The target was limonene-1,2-epoxide hydrolase.

Target sequence: MKGEVRAKEQDHDHHRPRAVVIRYVEAVRDGDADVIYDSFAADATWHYPGDLPISKTWHGRDAIVDDFLGGMGPILVPGSMTIELVGTIAEGDRVVAEWTSKADTVFGTVYDNRCIGVFTVRDGKITSVVEYSDTRHVAAALFPGHGAPVLARTVQAP
Starting binder sequence: ETLLEEYIIALIELAASDRDVLYEVIEILQDLAKDADPDDIKVYKAVIKELKKKRKKAKGKNKKFYSALISFFKQLIKRLRRRRRKR

Structure prediction before any mutation:
């Protein structure tokens, strides 16, 4: 009775947690805004590590897509971004994805990072992400003026 | 023409002429986009049109800066159109 691997129940592979996460990362790589938006549950969360302007738990799909991901827009030079999925490890509803991200910035710095996200997927949608990355590099590349505003320094100086 | 358009263009021009404030101007634009209203889509289209003119005349770092902002405001308009459809 067992032994047939449910072979073609695999026809629903595109809804399985691993496939959902891979499709998302590829959509980010390709700039497919509709797929990016549709990948998240409406109440999804994304936790970004460290002590940076983006280092918090983002609540809701609109905040994740528009404010967290989209908020990088004025920093990154269009056409300079490359994203490469290194691999995934999945168990149940959880998927660990590793990817690399590279880009030129308007500051003249180069962003070049390796990242891991722990994704939880339910009903074909990402419901949470906990990200880990080199936040020292992120600070240097994407937020080089953070913590030392020129205007405030001028008023406070001497 | 509008006060919002003039404000955005003035910030962009300041950052283009003074790299010391570039980071702060980008933060201001990011914050402004968080509270953007779909009724202002025509303003952001006008900003894009002006950015394209500036980019044609720009060199080096400012050309990259204007390209990043054009992409940013295009994405903002797409977001605001999605928000309008939900209403």
């Amino acid at each position: 009775m067992k032994g047939e691997v449910r072979a073609k129940e695999q026809d629903h592979d595109h809804h399985r947690p691993r496939a959902v996460v891979i499709r998302y990362v590829e959509a980010v790589r390709d700039g497919d805004a509709d797929v990016i938006y549709d990948s998240f549950a409406a109440d999804a969360t994304w936790h970004y590590p460290g002590d940076l302007p983006i280092s918090k738990t983002w609540h809701g799909r609109d905040a994740i897509v528009d404010d967290f991901l989209g908020g990088m827009g004025p920093i990154l030079v269009p056409g300079s971004m490359t994203i490469e999925l290194v691999g995934t490890i999945a168990e149940g509803d959880r998927v660990v994805a590793e990817w690399t991200s590279k880009a030129d910035t308007v500051f003249g710095t180069v962003y070049d990072n390796r990242c891991i996200g722990v994704f939880t997927v339910r009903d074909g949608k990402i419901t949470s992400v906990v990200e880990y990355s080199d936040t020292r590099h992120v600070a240097a590349a994407l937020f080089p003026g953070h913590g030392a505003p020129v205007l405030a320094r001028t008023v406070q100086a001497p | 023409e509008t006060l919002l358009e003039e404000y955005i263009i003035a910030l962009i021009e300041l950052a283009a002429s003074d790299r010391d404030v570039l980071y702060e101007v980008i933060e201001i634009l990011q914050d402004l986009a968080k509270d953007a209203d779909p009724d202002d889509i025509k303003v952001y289209k006008a900003v894009i049109k002006e950015l394209k003119k500036k980019r044609k005349k720009a060199k080096g770092k400012n050309k990259k800066f204007y390209s990043a902002l054009i992409s940013f405001f295009k994405q903002l308009i797409k977001r605001l159109r999605r928000r309008r459809r939900k209403r």

All structures described here, and every gain, loss or absence of change in binding, are computed estimates and not laboratory measurements.

## Round 1: L22A/R82S

The first round made two swaps in the starting sequence, which served as the first parent sequence. Leu22, on the binder's helix 2, packed against Val106 and Phe107 in a loop of the target. Arg82, on helix 4, lay against the target's Tyr37 and formed salt bridges with its Asp62 and Asp66.

Predicted affinity fell sharply, and the parent sequence was retained. Ala22 made only slight contact with Phe107, and Ser82 had no lasting contact with the target. Elsewhere on the binder, Tyr23 lost His146, Leu69 lost Pro74, and Lys86 lost its salt bridge with Asp62. The likely reason is that both replacements were too short, and Ser82 also lacked a positive charge, but the two effects cannot be separated.

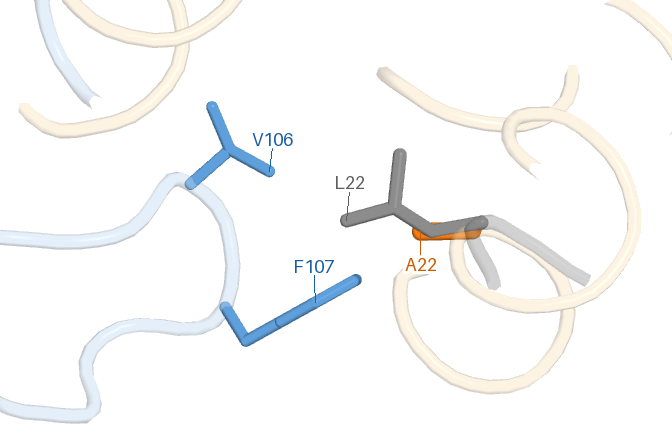
Close-up of L22A, with the old side chain in gray, the new one in orange and the target's Val106 and Phe107 in blue. Only one of the repeated predictions is pictured each time, with dashes for its possible hydrogen bonds; only those that persist from model to model count as bonds in the text.

## Round 2: R79V

Arg79 sat on helix 4 of the binder, where it packed on the target's Asp66 and formed a salt bridge with Asp67. The swap to valine removed the charge and shortened the side chain.

The change was predicted to strengthen binding, and R79V was carried forward in the new parent sequence. Val79 still packed on Asp66, while the salt bridge with Asp67 was gone. The listed contacts do not explain the gain; they suggest only that this salt bridge was dispensable in the model.

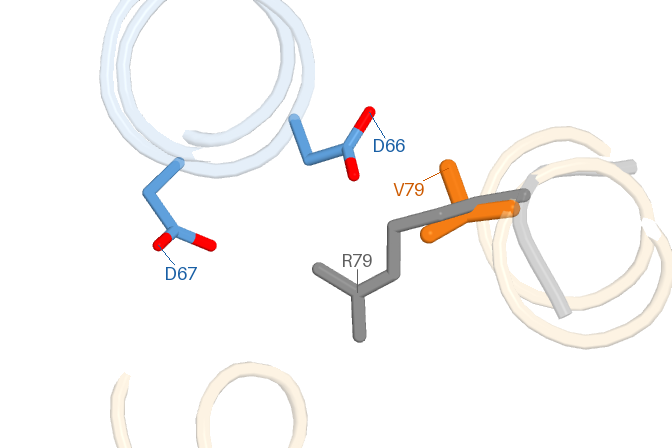
Close-up of R79V beside the target's Asp66 and Asp67.

## Round 3: I26L

Ile26, on helix 2, packed against the target's Pro74 and Phe107, both nonpolar. Leucine has the same size and the same greasy character, but its side chain branches at a different point.

The swap was strongly disfavored by the calculation, so the parent sequence kept Ile26. Leu26 still reached Pro74 and Phe107 and also touched Ile75, so the contacts alone do not account for the loss. Since size and polarity were unchanged, side-chain shape is the likeliest cause.

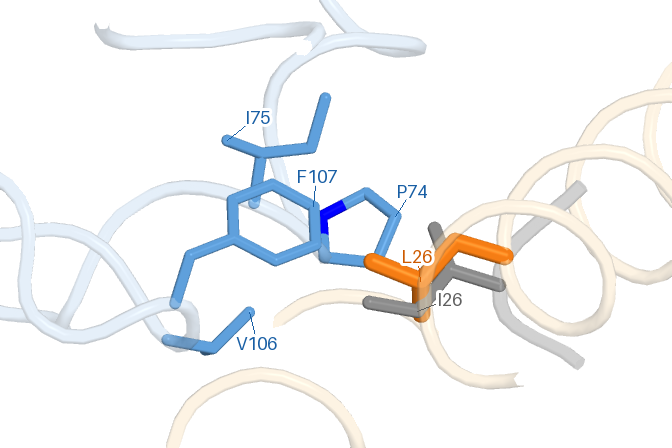
Close-up of I26L with the target's Pro74, Ile75, Val106 and Phe107.

## Round 4: V79Y

This round returned to position 79 on helix 4, where Val79 packed on the target's Asp66. Tyrosine put a large aromatic ring with a hydroxyl group in place of the small valine.

Predicted affinity dropped by a large margin, and Val79 stayed. The model did not settle on a reliable placement for the variant, so no new contacts can be described. The much greater bulk of tyrosine may have been hard to accommodate here.

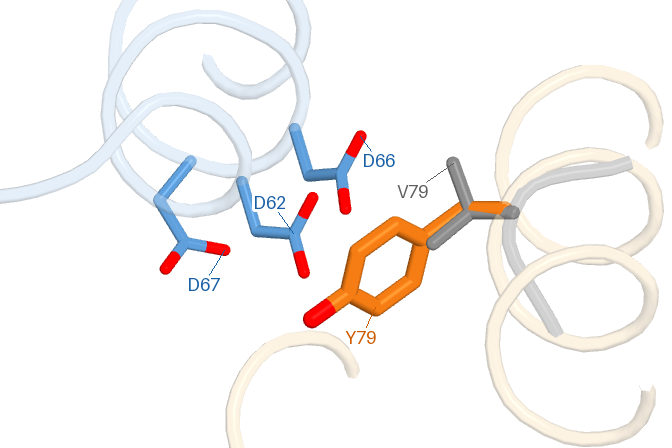
Close-up of V79Y, laid onto the earlier design's pose, with the target's Asp62, Asp66 and Asp67.

## Round 5: S71M/R83Y

Both swaps were on helix 4. Ser71 made only a glancing contact with the target's Pro78, whereas Arg83 formed a salt bridge with Asp66. Methionine added nonpolar length at the first position, and tyrosine exchanged a positive charge for an aromatic ring at the second.

The pair was predicted to be deleterious, and neither swap was kept. Met71 packed more fully on Pro78, while Tyr83 packed on Asp62 and hydrogen-bonded to Asp66. Losing a positive charge beside two acidic residues is a plausible cause, although the pair was never split to test it.

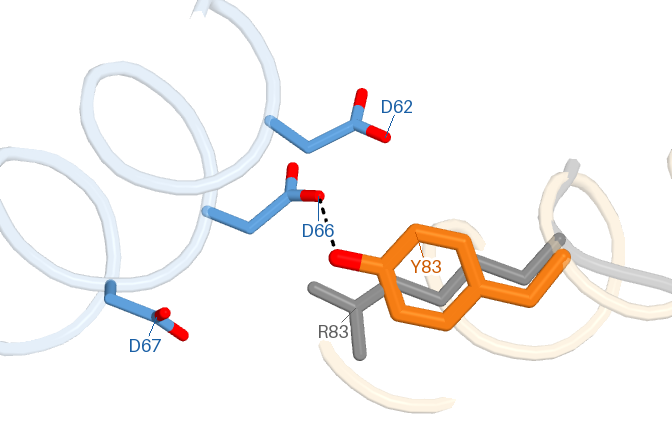
Close-up of R83Y with the target's Asp62, Asp66 and Asp67.

## Round 6: K34R/F72Y

Lys34, on helix 2, lay near the target's Lys56, an unfavorable pairing of like charges. Phe72, on helix 4, packed on Gly73 and Pro74 of the target. Arginine kept the positive charge at position 34, and tyrosine kept the aromatic ring at position 72 while adding a hydroxyl group.

Predicted affinity rose, and both swaps entered the new parent sequence together. Arg34 now packed on the target's Asp67, an oppositely charged neighbor, while Tyr72 held the same contacts as Phe72. The move from a like charge to an opposite one may have helped, but the round does not show how much either swap contributed.

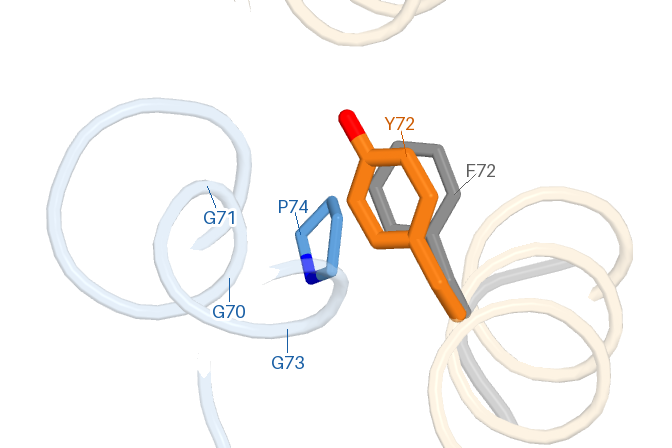
Close-up of F72Y with the target's Gly70, Gly71, Gly73 and Pro74.

## Round 7: V47I

Val47 lay on helix 3 and had no lasting contact with the target. Isoleucine made the side chain slightly larger while leaving it nonpolar.

The swap was predicted to be neutral, and the parent sequence was left as it was. Ile47 did not touch the target either. A small, conservative change away from the interface would be expected to matter little.

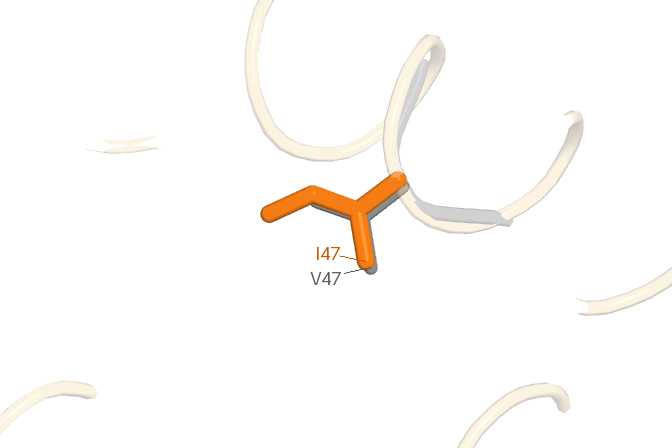
Close-up of V47I, where no target residue is close enough to be drawn.

## Round 8: E24Q

Glu24, on helix 2, packed on the target's Pro149, Val150 and Leu151, and its side chain hydrogen-bonded to the backbone of Val150 and Leu151. Glutamine has nearly the same size and remains polar, but it carries no charge.

The calculation found essentially no difference, and Glu24 remained. Gln24 gave up those contacts and packed on the target's Arg153 instead. The modelled contacts of Glu24 therefore seem to have added little to predicted binding.

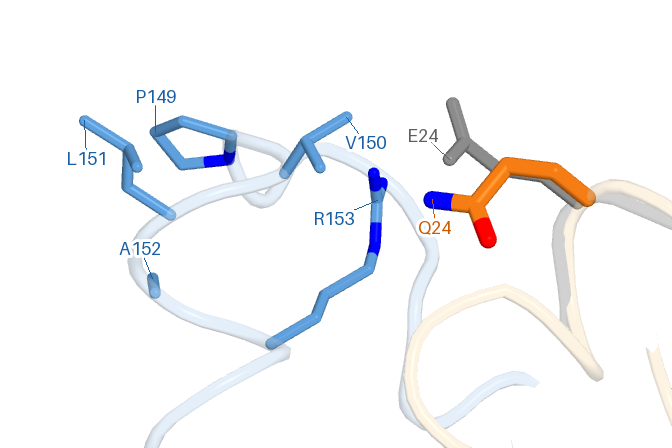
Close-up of E24Q with the target's Pro149, Val150, Leu151, Ala152 and Arg153.

## Round 9: R82Q/K86Q

Two positively charged residues of helix 4 were swapped for neutral glutamine. Arg82 packed on the target's Tyr37 and bridged to Asp62 and Asp66; Lys86 hydrogen-bonded to Tyr37 and formed a salt bridge with Asp62.

The double swap was predicted to weaken binding severely, and the parent sequence was retained. No trustworthy arrangement of the complex emerged, so the contacts of the glutamines remain unknown. Removing two positive charges that faced acidic residues is a likely cause, though their shares cannot be told apart.

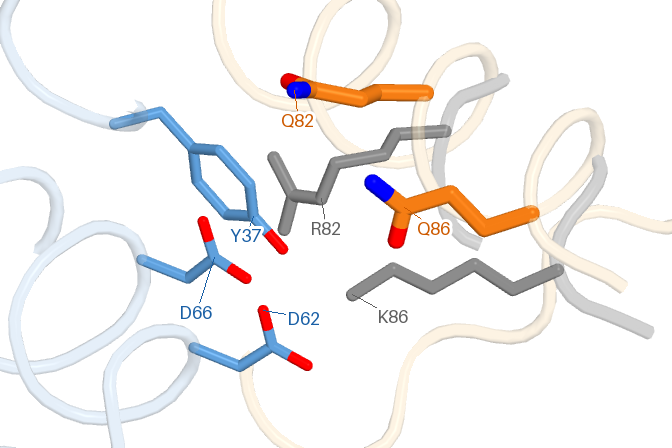
Close-up of R82Q/K86Q with the target's Tyr37, Asp62 and Asp66.

## Round 10: A68Q/R82A

Ala68, on helix 4, packed on the target's Pro74. Arg82, on the same helix, again supplied its packing on Tyr37 and its salt bridges with Asp62 and Asp66. Glutamine made position 68 longer and polar, while alanine removed nearly all of the side chain at position 82.

Predicted affinity collapsed, and neither swap was adopted. The model again gave no dependable placement. Loss of the arginine's charge and reach probably contributed; whether glutamine at position 68 did harm of its own remains open.

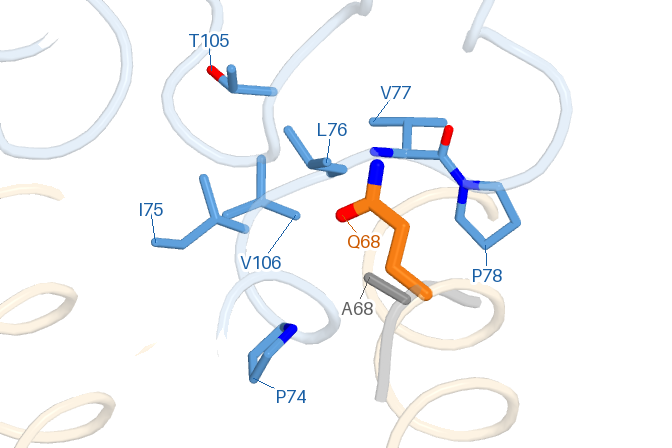
Close-up of A68Q, laid onto the earlier design's pose, with the target's Pro74, Ile75, Leu76, Val77, Pro78, Thr105 and Val106.

## Round 11: E13D/E24Q

Glu13, on helix 1, had no lasting contact with the target, and aspartate shortened it while keeping its negative charge. At position 24, glutamine once more replaced the glutamate that packed on Pro149, Val150 and Leu151 and hydrogen-bonded to the backbone of the latter two.

The pair was predicted to be neutral, so the parent sequence did not change. Asp13 remained without target contact, and Gln24 packed only on Leu151. A conservative change outside the interface had little reason to matter, and the result for Gln24 agreed with round 8.

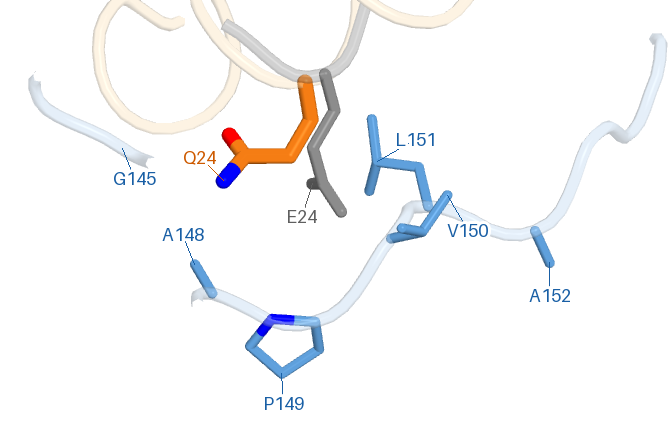
Close-up of E24Q with the target's Gly145, Ala148, Pro149, Val150, Leu151 and Ala152.

## Round 12: E24Q/S67A

Here E24Q was joined by a swap on helix 4. Glu24 had the same contacts with Pro149, Val150 and Leu151 as before, and Ser67 packed on the target's Pro78. Alanine removed the serine's hydroxyl group but kept the side chain small.

Binding was again predicted to stay about the same, and neither swap was carried forward. Ala67 still packed on Pro78, while Gln24 merely brushed Gly145 and Ala148. The serine hydroxyl was probably not important against a nonpolar proline.

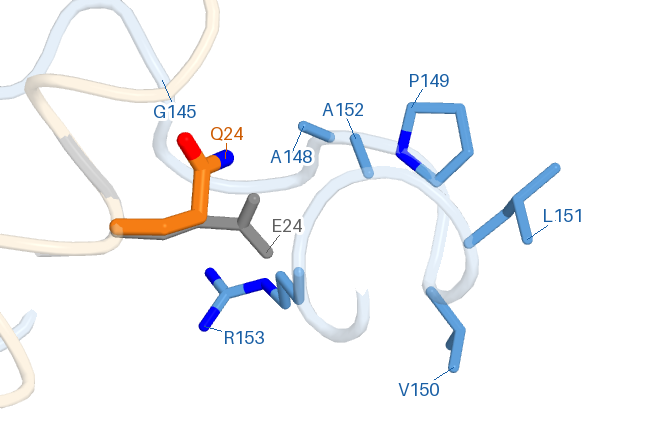
Close-up of E24Q with the target's Gly145, Ala148, Pro149, Val150, Leu151, Ala152 and Arg153.

## Round 13: Q30E

Gln30, on helix 2, used its side chain to hydrogen-bond to the backbone of the target's Gly71. Glutamate is close to it in size but negatively charged.

The swap was disfavored by the calculation, and Gln30 was kept. Glu30 packed on Gly71 and Pro74 without the hydrogen bond, and the binder's Arg34 lost its packing on Asp67. A negative charge probably suits this area poorly, with the target's acidic Asp66 and Asp67 in the same region.

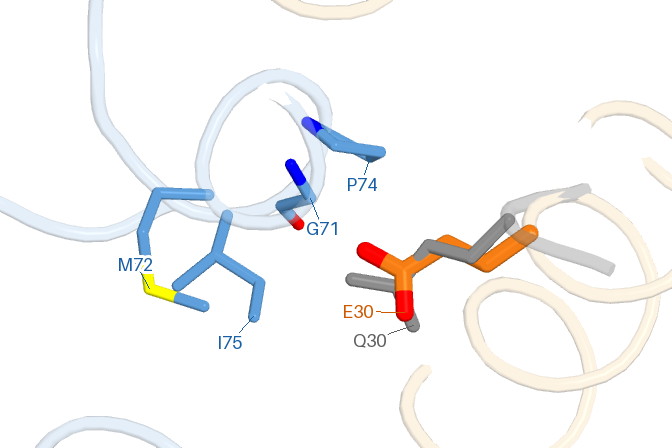
Close-up of Q30E with the target's Gly71, Met72, Pro74 and Ile75.

## Round 14: R82K

This round changed Arg82 alone. The arginine packed on the target's Tyr37 and formed salt bridges with Asp62 and Asp66; lysine kept the positive charge but replaced the broad, flat end group of arginine with a smaller one.

Even this conservative swap was predicted to be strongly deleterious, so Arg82 stayed. Lys82 scarcely met Tyr37 and lost both salt bridges. Arg34 also lost its packing on Asp67, and Lys86 its hydrogen bond to Tyr37. Positive charge alone was apparently not enough; the larger arginine end group seems to be needed to serve all three target residues.

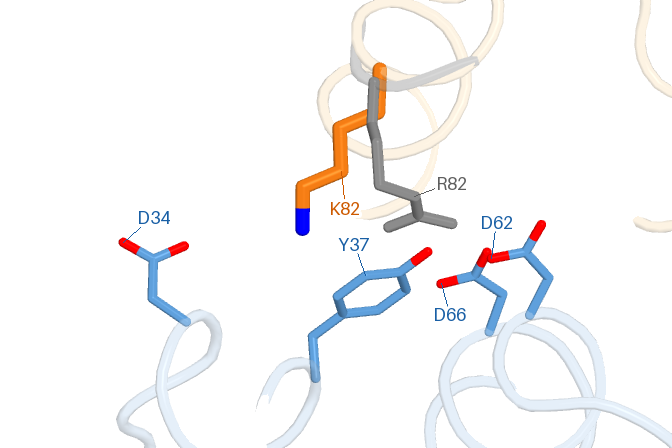
Close-up of R82K with the target's Asp34, Tyr37, Asp62 and Asp66.

## Round 15: L22Y/Y23R

Two neighbors on helix 2 were changed. Leu22 packed on the target's Val106 and Phe107, and Tyr23 packed on Phe107, Phe143, Pro144, Gly145 and His146. The swaps placed an aromatic ring at position 22 and a positive charge at position 23.

Predicted affinity fell steeply, and the parent sequence was retained. Tyr22 kept its packing and gained a side-chain hydrogen bond to the backbone of Pro74, but Arg23 was left with only a hydrogen bond to the backbone of Pro144. Lys86 also came near the target's Arg61, a like charge. Loss of the aromatic packing at position 23 is the likeliest cause, although the pair was not separated.

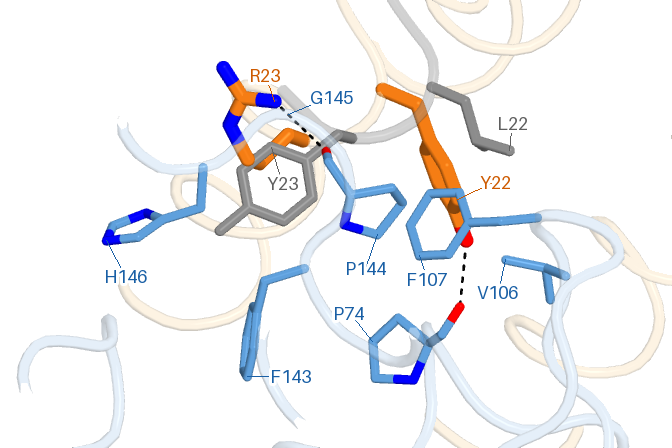
Close-up of L22Y/Y23R with the target's Pro74, Val106, Phe107, Phe143, Pro144, Gly145 and His146.

## Round 16: A68G/R82M

Both swaps were on helix 4. Ala68 packed on the target's Pro74, and Arg82 held Tyr37, Asp62 and Asp66 as before. Glycine removed the only side-chain carbon at position 68, and methionine offered length without charge at position 82.

The combination was predicted to weaken binding greatly, and neither swap was kept. The model yielded no reliable placement. Methionine cannot form salt bridges with the two aspartates, which probably mattered, while the effect of glycine remains unresolved.

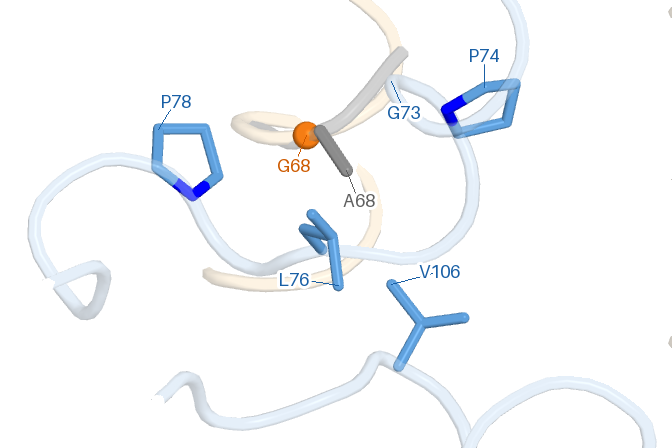
Close-up of A68G, laid onto the earlier design's pose, with the target's Gly73, Pro74, Leu76, Pro78 and Val106.

## The final sequence

The overall best was the parent sequence established in round 6, which carried K34R/F72Y/R79V. Its predicted affinity was far higher than that of the starting sequence, and its modelled interface was confident.

Final binder sequence: ETLLEEYIIALIELAASDRDVLYEVIEILQDLARDADPDDIKVYKAVIKELKKKRKKAKGKNKKFYSALISYFKQLIKVLRRRRRKR

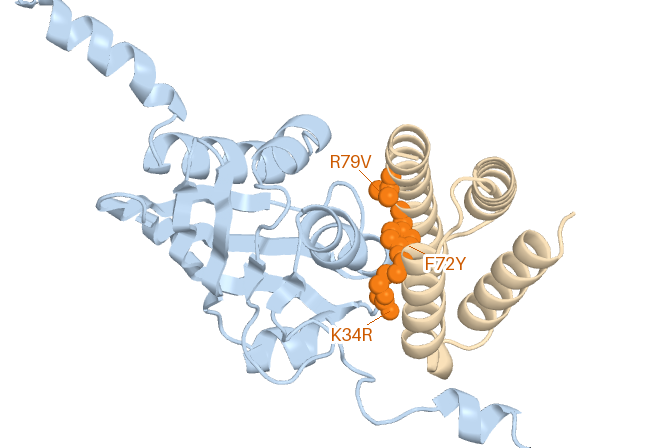
The whole final complex, with the target in pale blue, the binder in pale orange and the side chains that differ from the start as orange spheres.

## What this target wants from a binder

The predictions favor a binder that presents two helices with different chemistry along their length. Toward the target's Asp62 and Asp66, position 82 calls for arginine. Lysine failed there by itself, and serine, glutamine, alanine and methionine all failed alongside other swaps. Lys86 and Arg83 also face these acids, and keeping their positive charge is the cautious choice, though neither was tested alone. Position 79 favors small, nonpolar valine over both arginine and bulky tyrosine.

Around Pro74, Val106 and Phe107, the interface wants well-fitted nonpolar side chains. Isoleucine is clearly preferred to leucine at position 26. Leu22 and the aromatic Tyr23 are best retained, with less certainty because their swaps came in combinations. Ala68 is also a sensible default, but its replacements were always paired with the loss of Arg82. Tyr72 and Arg34 were favored together, so their separate merits are unknown.

Position 30 favors neutral glutamine, and a negative charge there is best avoided. Position 24 tolerates either glutamate or glutamine, which makes it a poor place to seek gains by that exchange. Similarly, the small changes tried at positions 13 and 47, away from the target, offered no predicted benefit.